Engineer: This site on adenosylcobinamide kinase mixes greasy helical side chains with polar groups and an aspartate, so a binder has to cover the former without stranding the latter away from water.

The target is: MLVLITGGARSGKSGFAEAYAAELSDTGYYIATSQALDEEMEERIALHRTKRELDQSIFWHTVEEPVALADALQTLDRGVKATGPQVVLVDCLTLWLTNVLLSEEEPEWDKAARHRAAQRAEEAIHGLIESLLKIRHHHVLLVTNEVGSGIVPEYPLGRLYRDLAGIMNRRLAAVCQEVYLVTAGIPVELKRLQKELAAGGTKLAGETAQEHPGPELPSSSQEKGRR

The starting nanobody is: DVQLVESGGGLVQPGGSLRLSCAASGFTFSDYDMGWFRQAPGKEREFIGAIFAWGGFTHYAISERGRFTISRDNSKNTLYLQMNSLRPEDTAVYYCAAGREAFLLPILREVYDYWGQGTLVTVSS

The predicted pose of the binder on its target:
């Protein structure tokens, strides 16, 4: 099962992704797309691993792979035994795309350099999607950021990045069985919602979706008001 | 009222180490991606590396990997640059910078909204 998880930088999407992984399996692979870590970052990761182990919801095997994500996914899938890890969490595709785009040094980011980088990124996105479609033994959770909607960079390279990120997210959403938008700590599964709206929007068995302000909403203040 | 103030620059011998600090104020530090740049005399300002607001993730200039380490302490609103195995070619003014979406393209000066005044590092015997 392929799951895309997106949201703003501080939306709670990583915490949701980890909780979802824990519902799917007792153990998993965590692929960090960060480059080599410094001493302080290693200490933060060690503390985070200890907390996860103490929580007992899921045990993580951490993998650092900033660029060759498709290869890493295939290697993990080929190495799985029948009782091995059943979930992979990739954190995050937004940084992975940056790493791919900047994987070659350019003295100037002119039109030719941007074209070469665009080709690299398009090939990498294609390879990632092909790899994901071949996964047999894992659920894969893919974390990405919603690129900020307020400011578009004035420079062509910034616009190129946003275009590539949009293409990547749309193509991933097309192949993922589930797509979550996380906002203000609240995850919404968009493909199920899309189906429900297409089917008339009111056919939630045993539920009145619009009249059922979920307990997950801070709507308890309604009961203190005038009802 | 945003301020970034670099400190810790000075004279150091070749092969030595130096730790720079960047004290930030006037914005929510934990929401910003942070970067280090340097400018040698007569050269363009160049990217060293960045550390992002989420997850503590980093990106370094290819030429600087292994010698320089970027870290941040959100409780002190401070960015750090640890520089090891310094060479005379590392002599420059070092700048910290802050941007909300610098992770998109951290090598571009234009994605950073705020800049410090710089601190001079001289590597000489």
């Amino acid at each position: 099962m392929l799951v895309l998880i997106t949201g703003g930088a501080r939306s709670g999407k990583s915490g949701f992704a980890e909780a979802y992984a824990a519902e799917l399996s007792d153990t998993g692979y965590y692929i960090a797309t960060s480059q080599a870590l410094d001493e302080e970052m290693e200490e933060r990761i060690a503390l985070h691993r200890t907390k996860r182990e103490l929580d007992q919801s899921i045990f993580w095997h951490t993998v650092e792979e900033p660029v060759a994500l498709a290869d890493a996914l295939q290697t993990l899938d080929r190495g799985v035994k029948a009782t091995g890890p059943q979930v992979v969490l990739v954190d995050c595709l937004t940084l992975w795309l940056t790493n791919v785009l900047l994987s070659e040094e350019e003295p100037e980011w002119d039109k030719a350099a941007r074209h070469r980088a665009a080709q690299r990124a398009e090939e990498a996105i294609h390879g990632l999607i092909e790899s994901l479609l071949k996964i047999r033994h894992h659920h894969v959770l893919l974390v990405t950021n919603e690129v900020g909607s307020g400011i578009v960079p004035e420079y062509p390279l910034g616009r190129l990045y946003r275009d590539l990120a949009g293409i990547m997210n749309r193509r991933l959403a097309a192949v993922c069985q589930e797509v979550y938008l996380v906002t203000a700590g609240i995850p919404v599964e968009l493909k199920r919602l899309q189906k429900e709206l297409a089917a008339g929007g009111t056919k939630l068995a045993g539920e009145t979706a619009q009249e059922h302000p979920g307990p997950e909403l801070p709507s308890s203040s309604q009961e203190k008001g005038r009802r | 009222d945003v301020q970034l103030v670099e400190s810790g620059g000075g004279l150091v011998q070749p092969g030595g180490s130096l730790r720079l600090s960047c004290a930030a104020s006037g914005f929510t530090f934990s929401d910003y991606d942070m970067g280090w740049f340097r400018q040698a005399p007569g050269k363009e300002r160049e990217f060293i590396g960045a550390i992002f607001a989420w997850g503590g993730f980093t990106h370094y200039a290819i030429s600087e990997r292994g010698r320089f380490t970027i870290s941040r302490d959100n409780s002190k609103n401070t960015l750090y640059l640890q520089m090891n195995s310094l060479r005379p070619e590392d002599t420059a003014v070092y700048y910290c910078a802050a941007g909300r979406e610098a992770f998109l393209l951290p090598i571009l000066r234009e994605v950073y909204d705020y800049w410090g005044q710089g601190t001079l590092v001289t590597v000489s015997s």

Analyst: Structures and binding effects alike are computed, with nothing measured. Numbering runs sequentially along each chain rather than by an antibody scheme, and all mutations are in the binder.

Engineer: If the starting design acquires F to R at position 57 and E to K at position 110, which way would binding move?

Analyst: Downward, the prediction says. In CDR2, F57 rests against target S34, M41, D91 and L95, while E110 in CDR3 meets target Y155. Arginine could pair with that aspartate, but burying its charge beside methionine and leucine may cost more. The variant has no reliable pose, so this is inference.

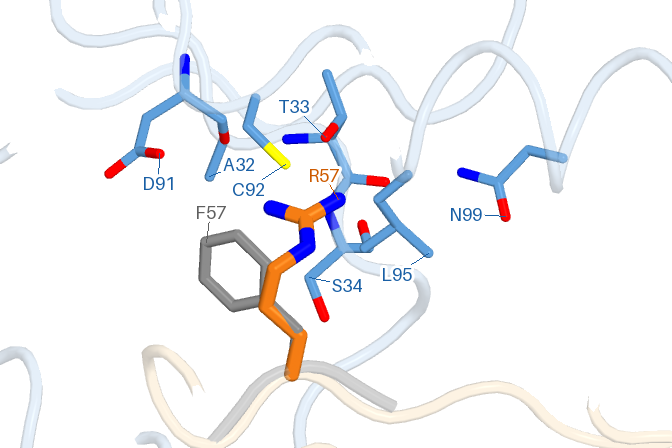
F to R at position 57, overlaid on the earlier pose near target S34, D91 and L95, with the old side chain gray, the new orange and target residues blue. Only one of the repeated predictions is pictured each time, with dashes for its possible hydrogen bonds; a bond that most other predictions lack is treated as absent in the text.

Engineer: Do D to Q at position 31, F to R at position 57 and H to V at position 59 favour binding or disfavour it?

Analyst: They are predicted to disfavour it. In CDR1, D31 forms a salt bridge with target R10, and binder H59 hydrogen-bonds to target Q35 and N99. Neutral glutamine and nonpolar valine cannot reproduce those respective interactions, so arginine is only one suspect.

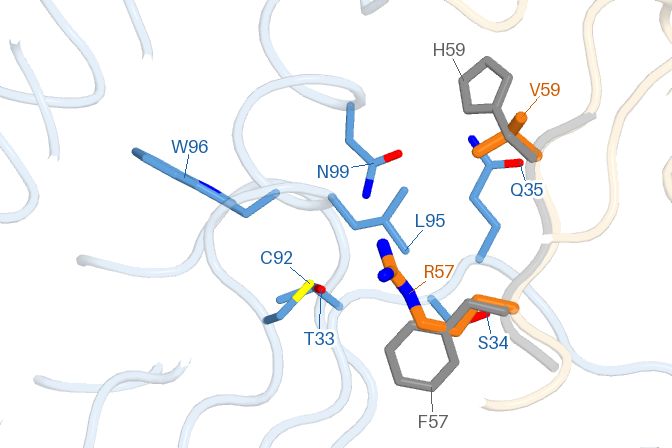
F to R at position 57 and H to V at position 59, overlaid on the earlier pose near target Q35, L95 and N99.

Engineer: F to R at position 57, F to N at position 103 and L to E at position 105: good idea or bad?

Analyst: Bad; predicted binding drops. Binder F103 lies against target T94, and binder L105 against target L157 and Y161. Three hydrophobic side chains turn polar or charged, probably making them harder to bury.

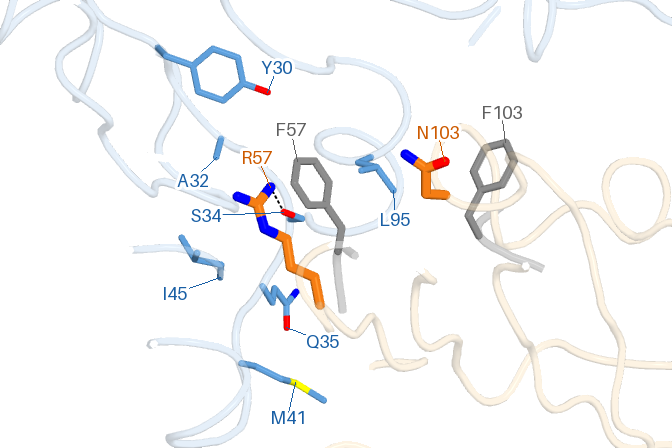
F to R at position 57 and F to N at position 103, with target S34, M41 and L95.

Engineer: Take W to D at position 54, F to R at position 57 and F to G at position 103. Should I worry about binding?

Analyst: Yes, it is predicted to worsen. Binder W54 touches target C92, and its ring disappears along with two others. Glycine may also loosen CDR3.

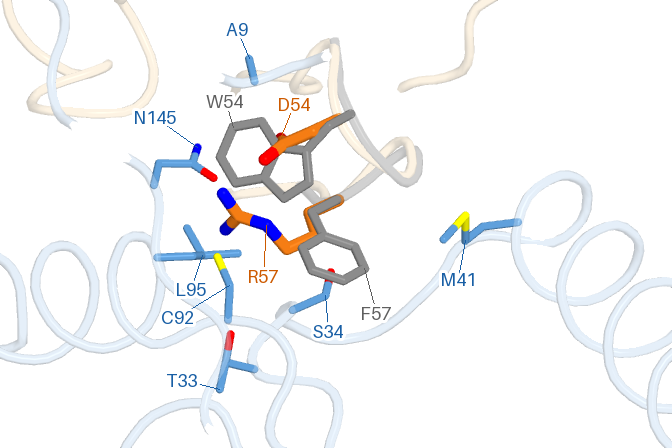
W to D at position 54 and F to R at position 57, overlaid on the earlier pose near target M41, C92 and L95.

Engineer: With F to L at position 52, W to Y at position 54 and H to Q at position 59, is binding worse than in the running best?

Analyst: Yes, it is computed to be worse. The original residues contact target L95, C92 and Q35, respectively. These substitutions are chemically mild, so shape may matter, although the new contacts are uncertain.

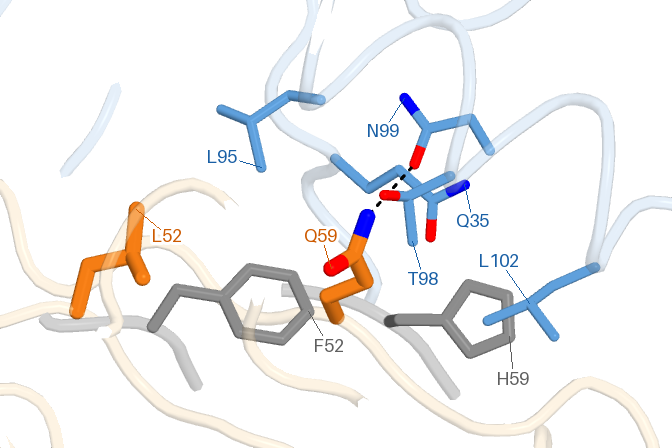
F to L at position 52 and H to Q at position 59, with target Q35, L95 and N99.

Engineer: Suppose the running best acquires W to Y at position 54, T to S at position 58 and E to Y at position 110. Where does binding go?

Analyst: Down, by prediction. Binder T58 bonds to target S34 through its backbone, which serine could also do. That shifts suspicion toward altered packing at target C92 and Y155.

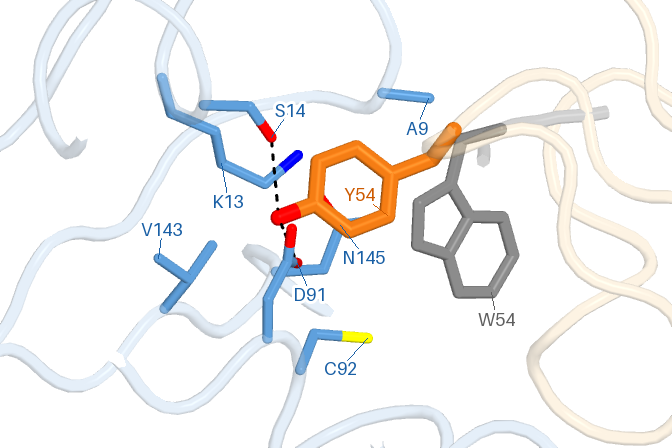
W to Y at position 54, with target D91, C92 and N145.

Engineer: Do H to Y at position 59 and E to S at position 110 help binding or hinder it?

Analyst: They are expected to hinder it. Tyrosine may disturb the histidine's bonds to target Q35 and N99, while serine may be too short to reach target Y155. Without a trustworthy pose, this pair alone cannot separate those explanations.

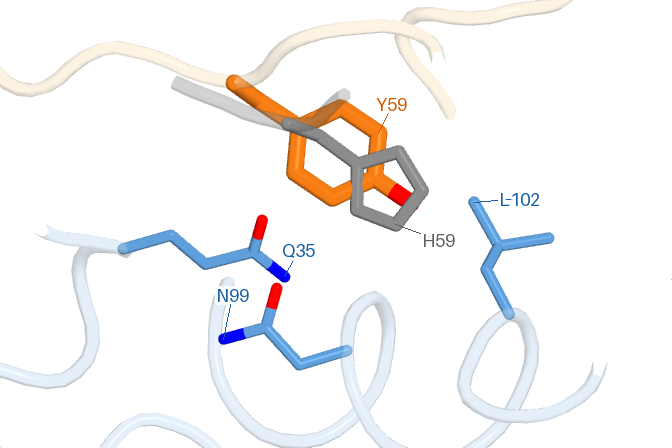
H to Y at position 59, with target Q35, N99 and L102.

Engineer: H to I at position 59, F to D at position 103 and I to W at position 107: good move or bad?

Analyst: Bad; modelled binding falls. Isoleucine cannot supply the histidine's hydrogen bonds, and aspartate would bring charge beside target T94. Binder I107 nestles against target L102 and W109, where tryptophan might be too bulky.

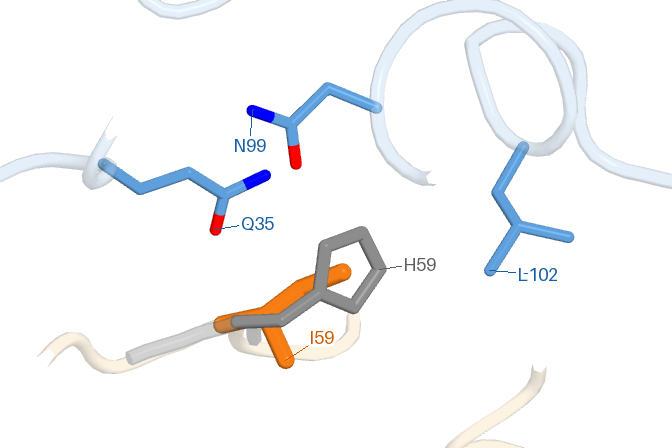
H to I at position 59, overlaid on the earlier pose near target Q35, N99 and L102.

Engineer: Should W to D at position 54, F to Y at position 103 and I to P at position 107 concern me?

Analyst: Yes, weaker binding is predicted. Tyrosine adds only a hydroxyl, but aspartate removes the ring beside target C92, and proline could bend CDR3 away from target L102 and W109.

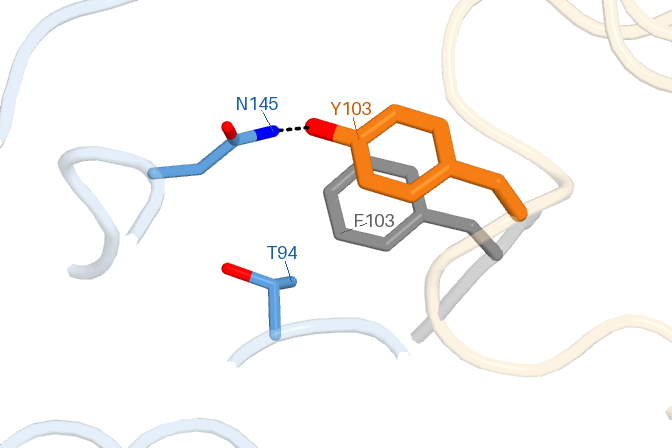
F to Y at position 103, with target T94 and N145.

Engineer: Is the variant with W to E at position 54 and F to R at position 57 a poorer binder than the running best?

Analyst: Yes, it is predicted to be poorer. Two aromatics near target C92 and L95 become charged, plausibly sacrificing packing. The starting design remains the running best.

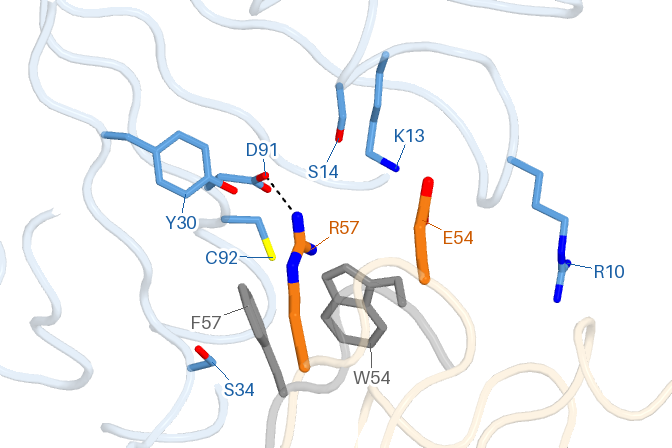
W to E at position 54 and F to R at position 57, with target S34, D91 and C92.

Engineer: If it acquires H to Y at position 59 and L to A at position 104, which way would binding move?

Analyst: Upward, the prediction says. Binder Y59 trades the hydrogen bonds to target Q35 and N99 for packing across Q35, N99 and L102, plus a bond to the L102 backbone. Binder A104 loses target V147 but keeps Y161 and its own backbone bond to T98. Binder R100 also approaches target R10, a possible repulsion.

Both mutations carry forward, with the credit unresolved. Since the same tyrosine appeared in a losing variant, the serine at binder position 110 now looks the likelier culprit there.

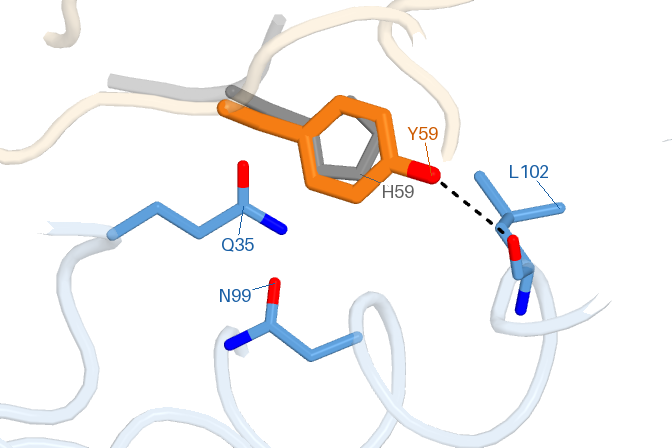
H to Y at position 59, with target Q35, N99 and L102.

Engineer: Do Y to Q at position 59 and L to M at position 105 favour binding or disfavour it?

Analyst: They strongly disfavour it in the prediction. Glutamine gives up the broad ring over target L102. Binder L105 now touches target L102, L157 and Y161, a cluster that flexible methionine may fill less well than branched leucine.

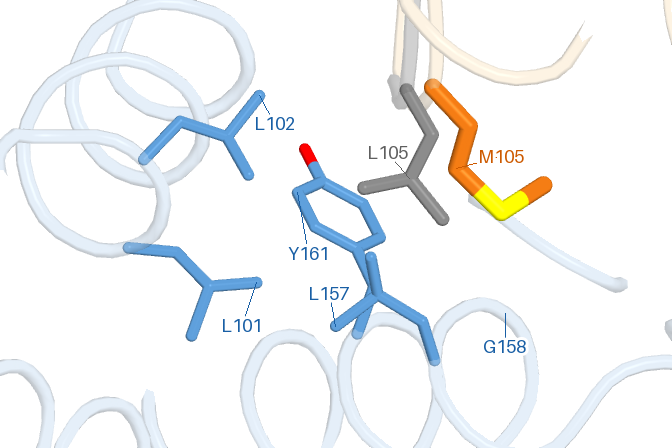
L to M at position 105, overlaid on the earlier pose near target L102, L157 and Y161.

Engineer: F to T at position 57, F to E at position 103 and P to N at position 106: good idea or bad?

Analyst: Bad; predicted binding drops steeply. Binder F57 covers target A32, S34, D91 and L95, binder F103 meets target T94 and N145, and binder P106 sits on target T98. Polar replacements probably undermine both loops at once.

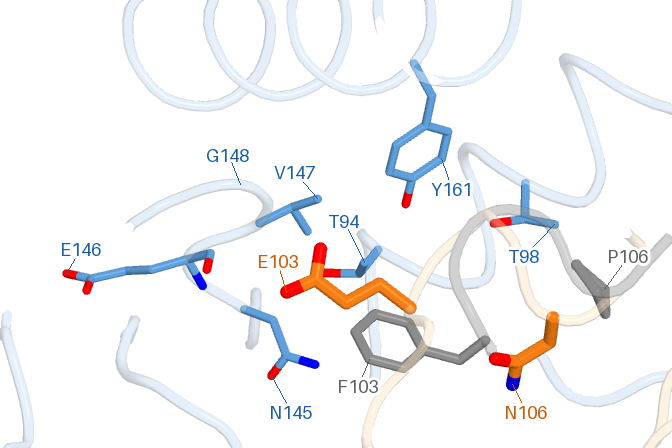
F to E at position 103 and P to N at position 106, overlaid on the earlier pose near target T94, T98 and N145.

Engineer: Consider F to Y at position 57, A to S at position 104 and E to Y at position 110. Any cause for worry?

Analyst: Yes, binding is predicted to be far worse. The first two add hydroxyls near target L95 and Y161 that might be buried without partners. The third replaces the glutamate against target Y155. No dependable pose shows which matters.

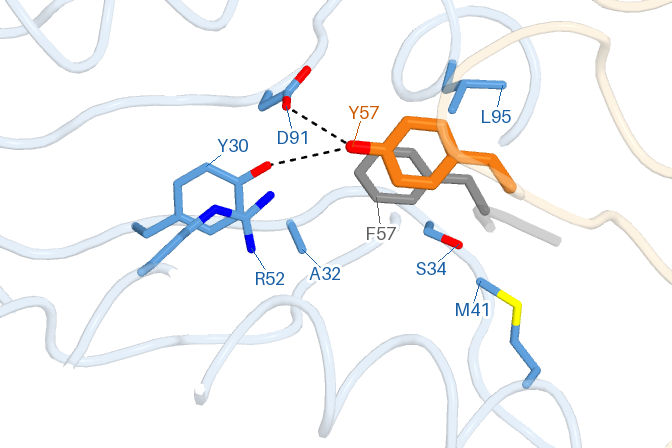
F to Y at position 57, with target A32, D91 and L95.

Engineer: With F to I at position 52, G to N at position 55 and G to T at position 56, is binding worse than in the running best?

Analyst: No, it is computed to be about equivalent. Binder I52 still contacts target L95, suggesting that an aromatic ring is optional there. Binder N55 and T56 only graze the target, as the glycines did. Binder F57 gains target Y30 without evident benefit, and the running best stays.

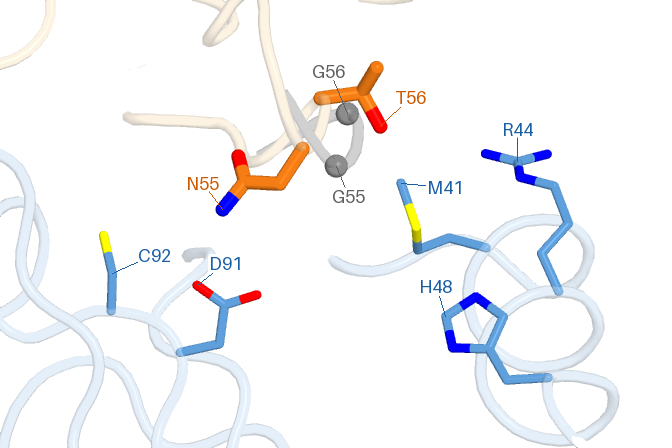
G to N at position 55 and G to T at position 56, with target M41, R44 and D91.

Engineer: Suppose it acquires T to V at position 58, Y to H at position 59 and F to W at position 103. Where does binding go?

Analyst: Probably nowhere; the prediction stays flat. Binder V58 loses threonine's side-chain bonds but keeps the backbone bonds to target S34 and Q35, and touches target A36 instead of M41. Binder H59 recovers its bonds to target Q35 and N99. Binder W103 additionally reaches target Y161, while binder L105 loses target L102. Gains and losses may cancel, and none of these mutations is kept.

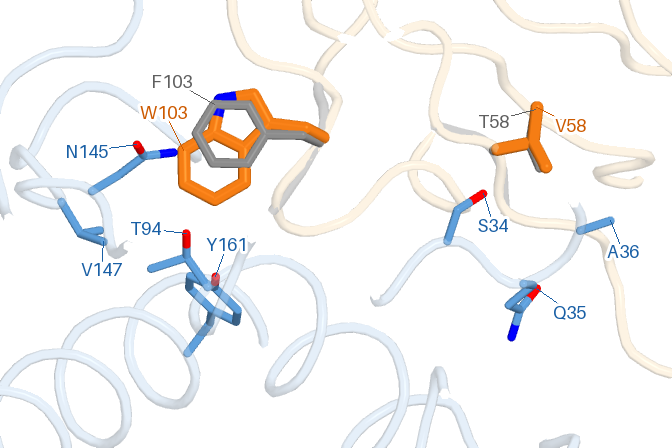
T to V at position 58 and F to W at position 103, with target S34, A36, T94 and Y161.

Engineer: Do G to E at position 55, T to Q at position 58 and F to H at position 103 favour binding or disfavour it?

Analyst: They are predicted to favour it, and all three are kept. Binder H103 preserves the packing on target T94 and the backbone bond to T98, and adds a hydrogen bond to target N145. Binder Q58 retains the backbone bonds to target S34 and Q35, while binder E55 merely brushes target Y30, M41 and D91. Elsewhere, binder F57 and V111 gain target Y30 and P153, respectively. A ring that also hydrogen-bonds plausibly suits this polar spot, but no variant isolates the histidine.

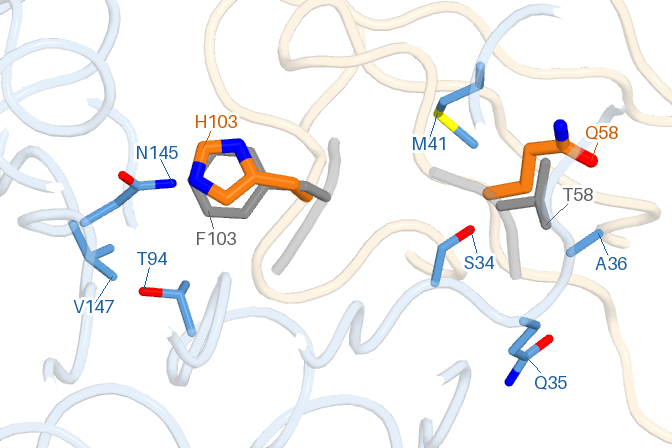
T to Q at position 58 and F to H at position 103, with target S34, Q35, T94 and N145.

Engineer: Which design ranks highest overall?

Analyst: That one, carrying E55, Q58, Y59, H103 and A104. Its predicted binding is far better than the start's, with moderate confidence in the modelled interface.

Its sequence is: DVQLVESGGGLVQPGGSLRLSCAASGFTFSDYDMGWFRQAPGKEREFIGAIFAWEGFQYYAISERGRFTISRDNSKNTLYLQMNSLRPEDTAVYYCAAGREAHALPILREVYDYWGQGTLVTVSS

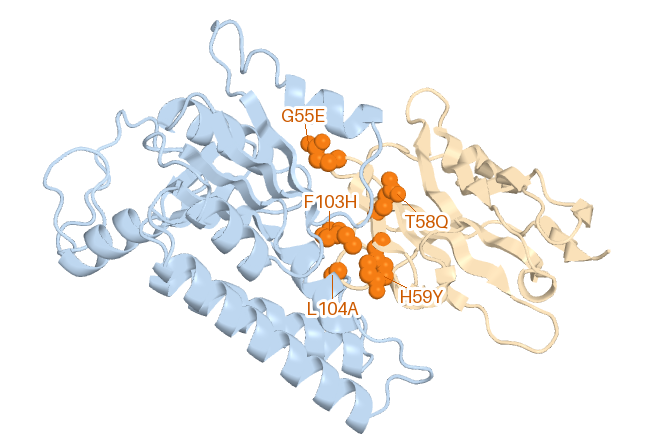
The whole final complex, with the target pale blue, the binder pale orange and side chains that differ from the start as orange spheres.

Engineer: What does this target want from a binder?

Analyst: In CDR2, the predictions favour aromatics: F57 against target Y30, A32 and L95, Y59 across target Q35, N99 and L102, and W54, which ends up hydrogen-bonded to target D91. Binder position 52 seems to accept either phenylalanine or isoleucine, and position 58 tolerates several side chains, probably because its backbone does the bonding.

In CDR3, they favour a ring at position 103, with histidine reaching target N145, and backbone bonds from positions 103 and 104 to target T98, for which alanine suffices at 104. Hydrophobic binder residues L105, P106 and I107 cover target T98, L102, W109, L157 and Y161, while binder E110 hydrogen-bonds to target Y155.

They argue against putting charge in place of the binder's aromatics or L105, and against replacing W54, F57 or E110. Because the mutations always come in groups, each preference remains an inference.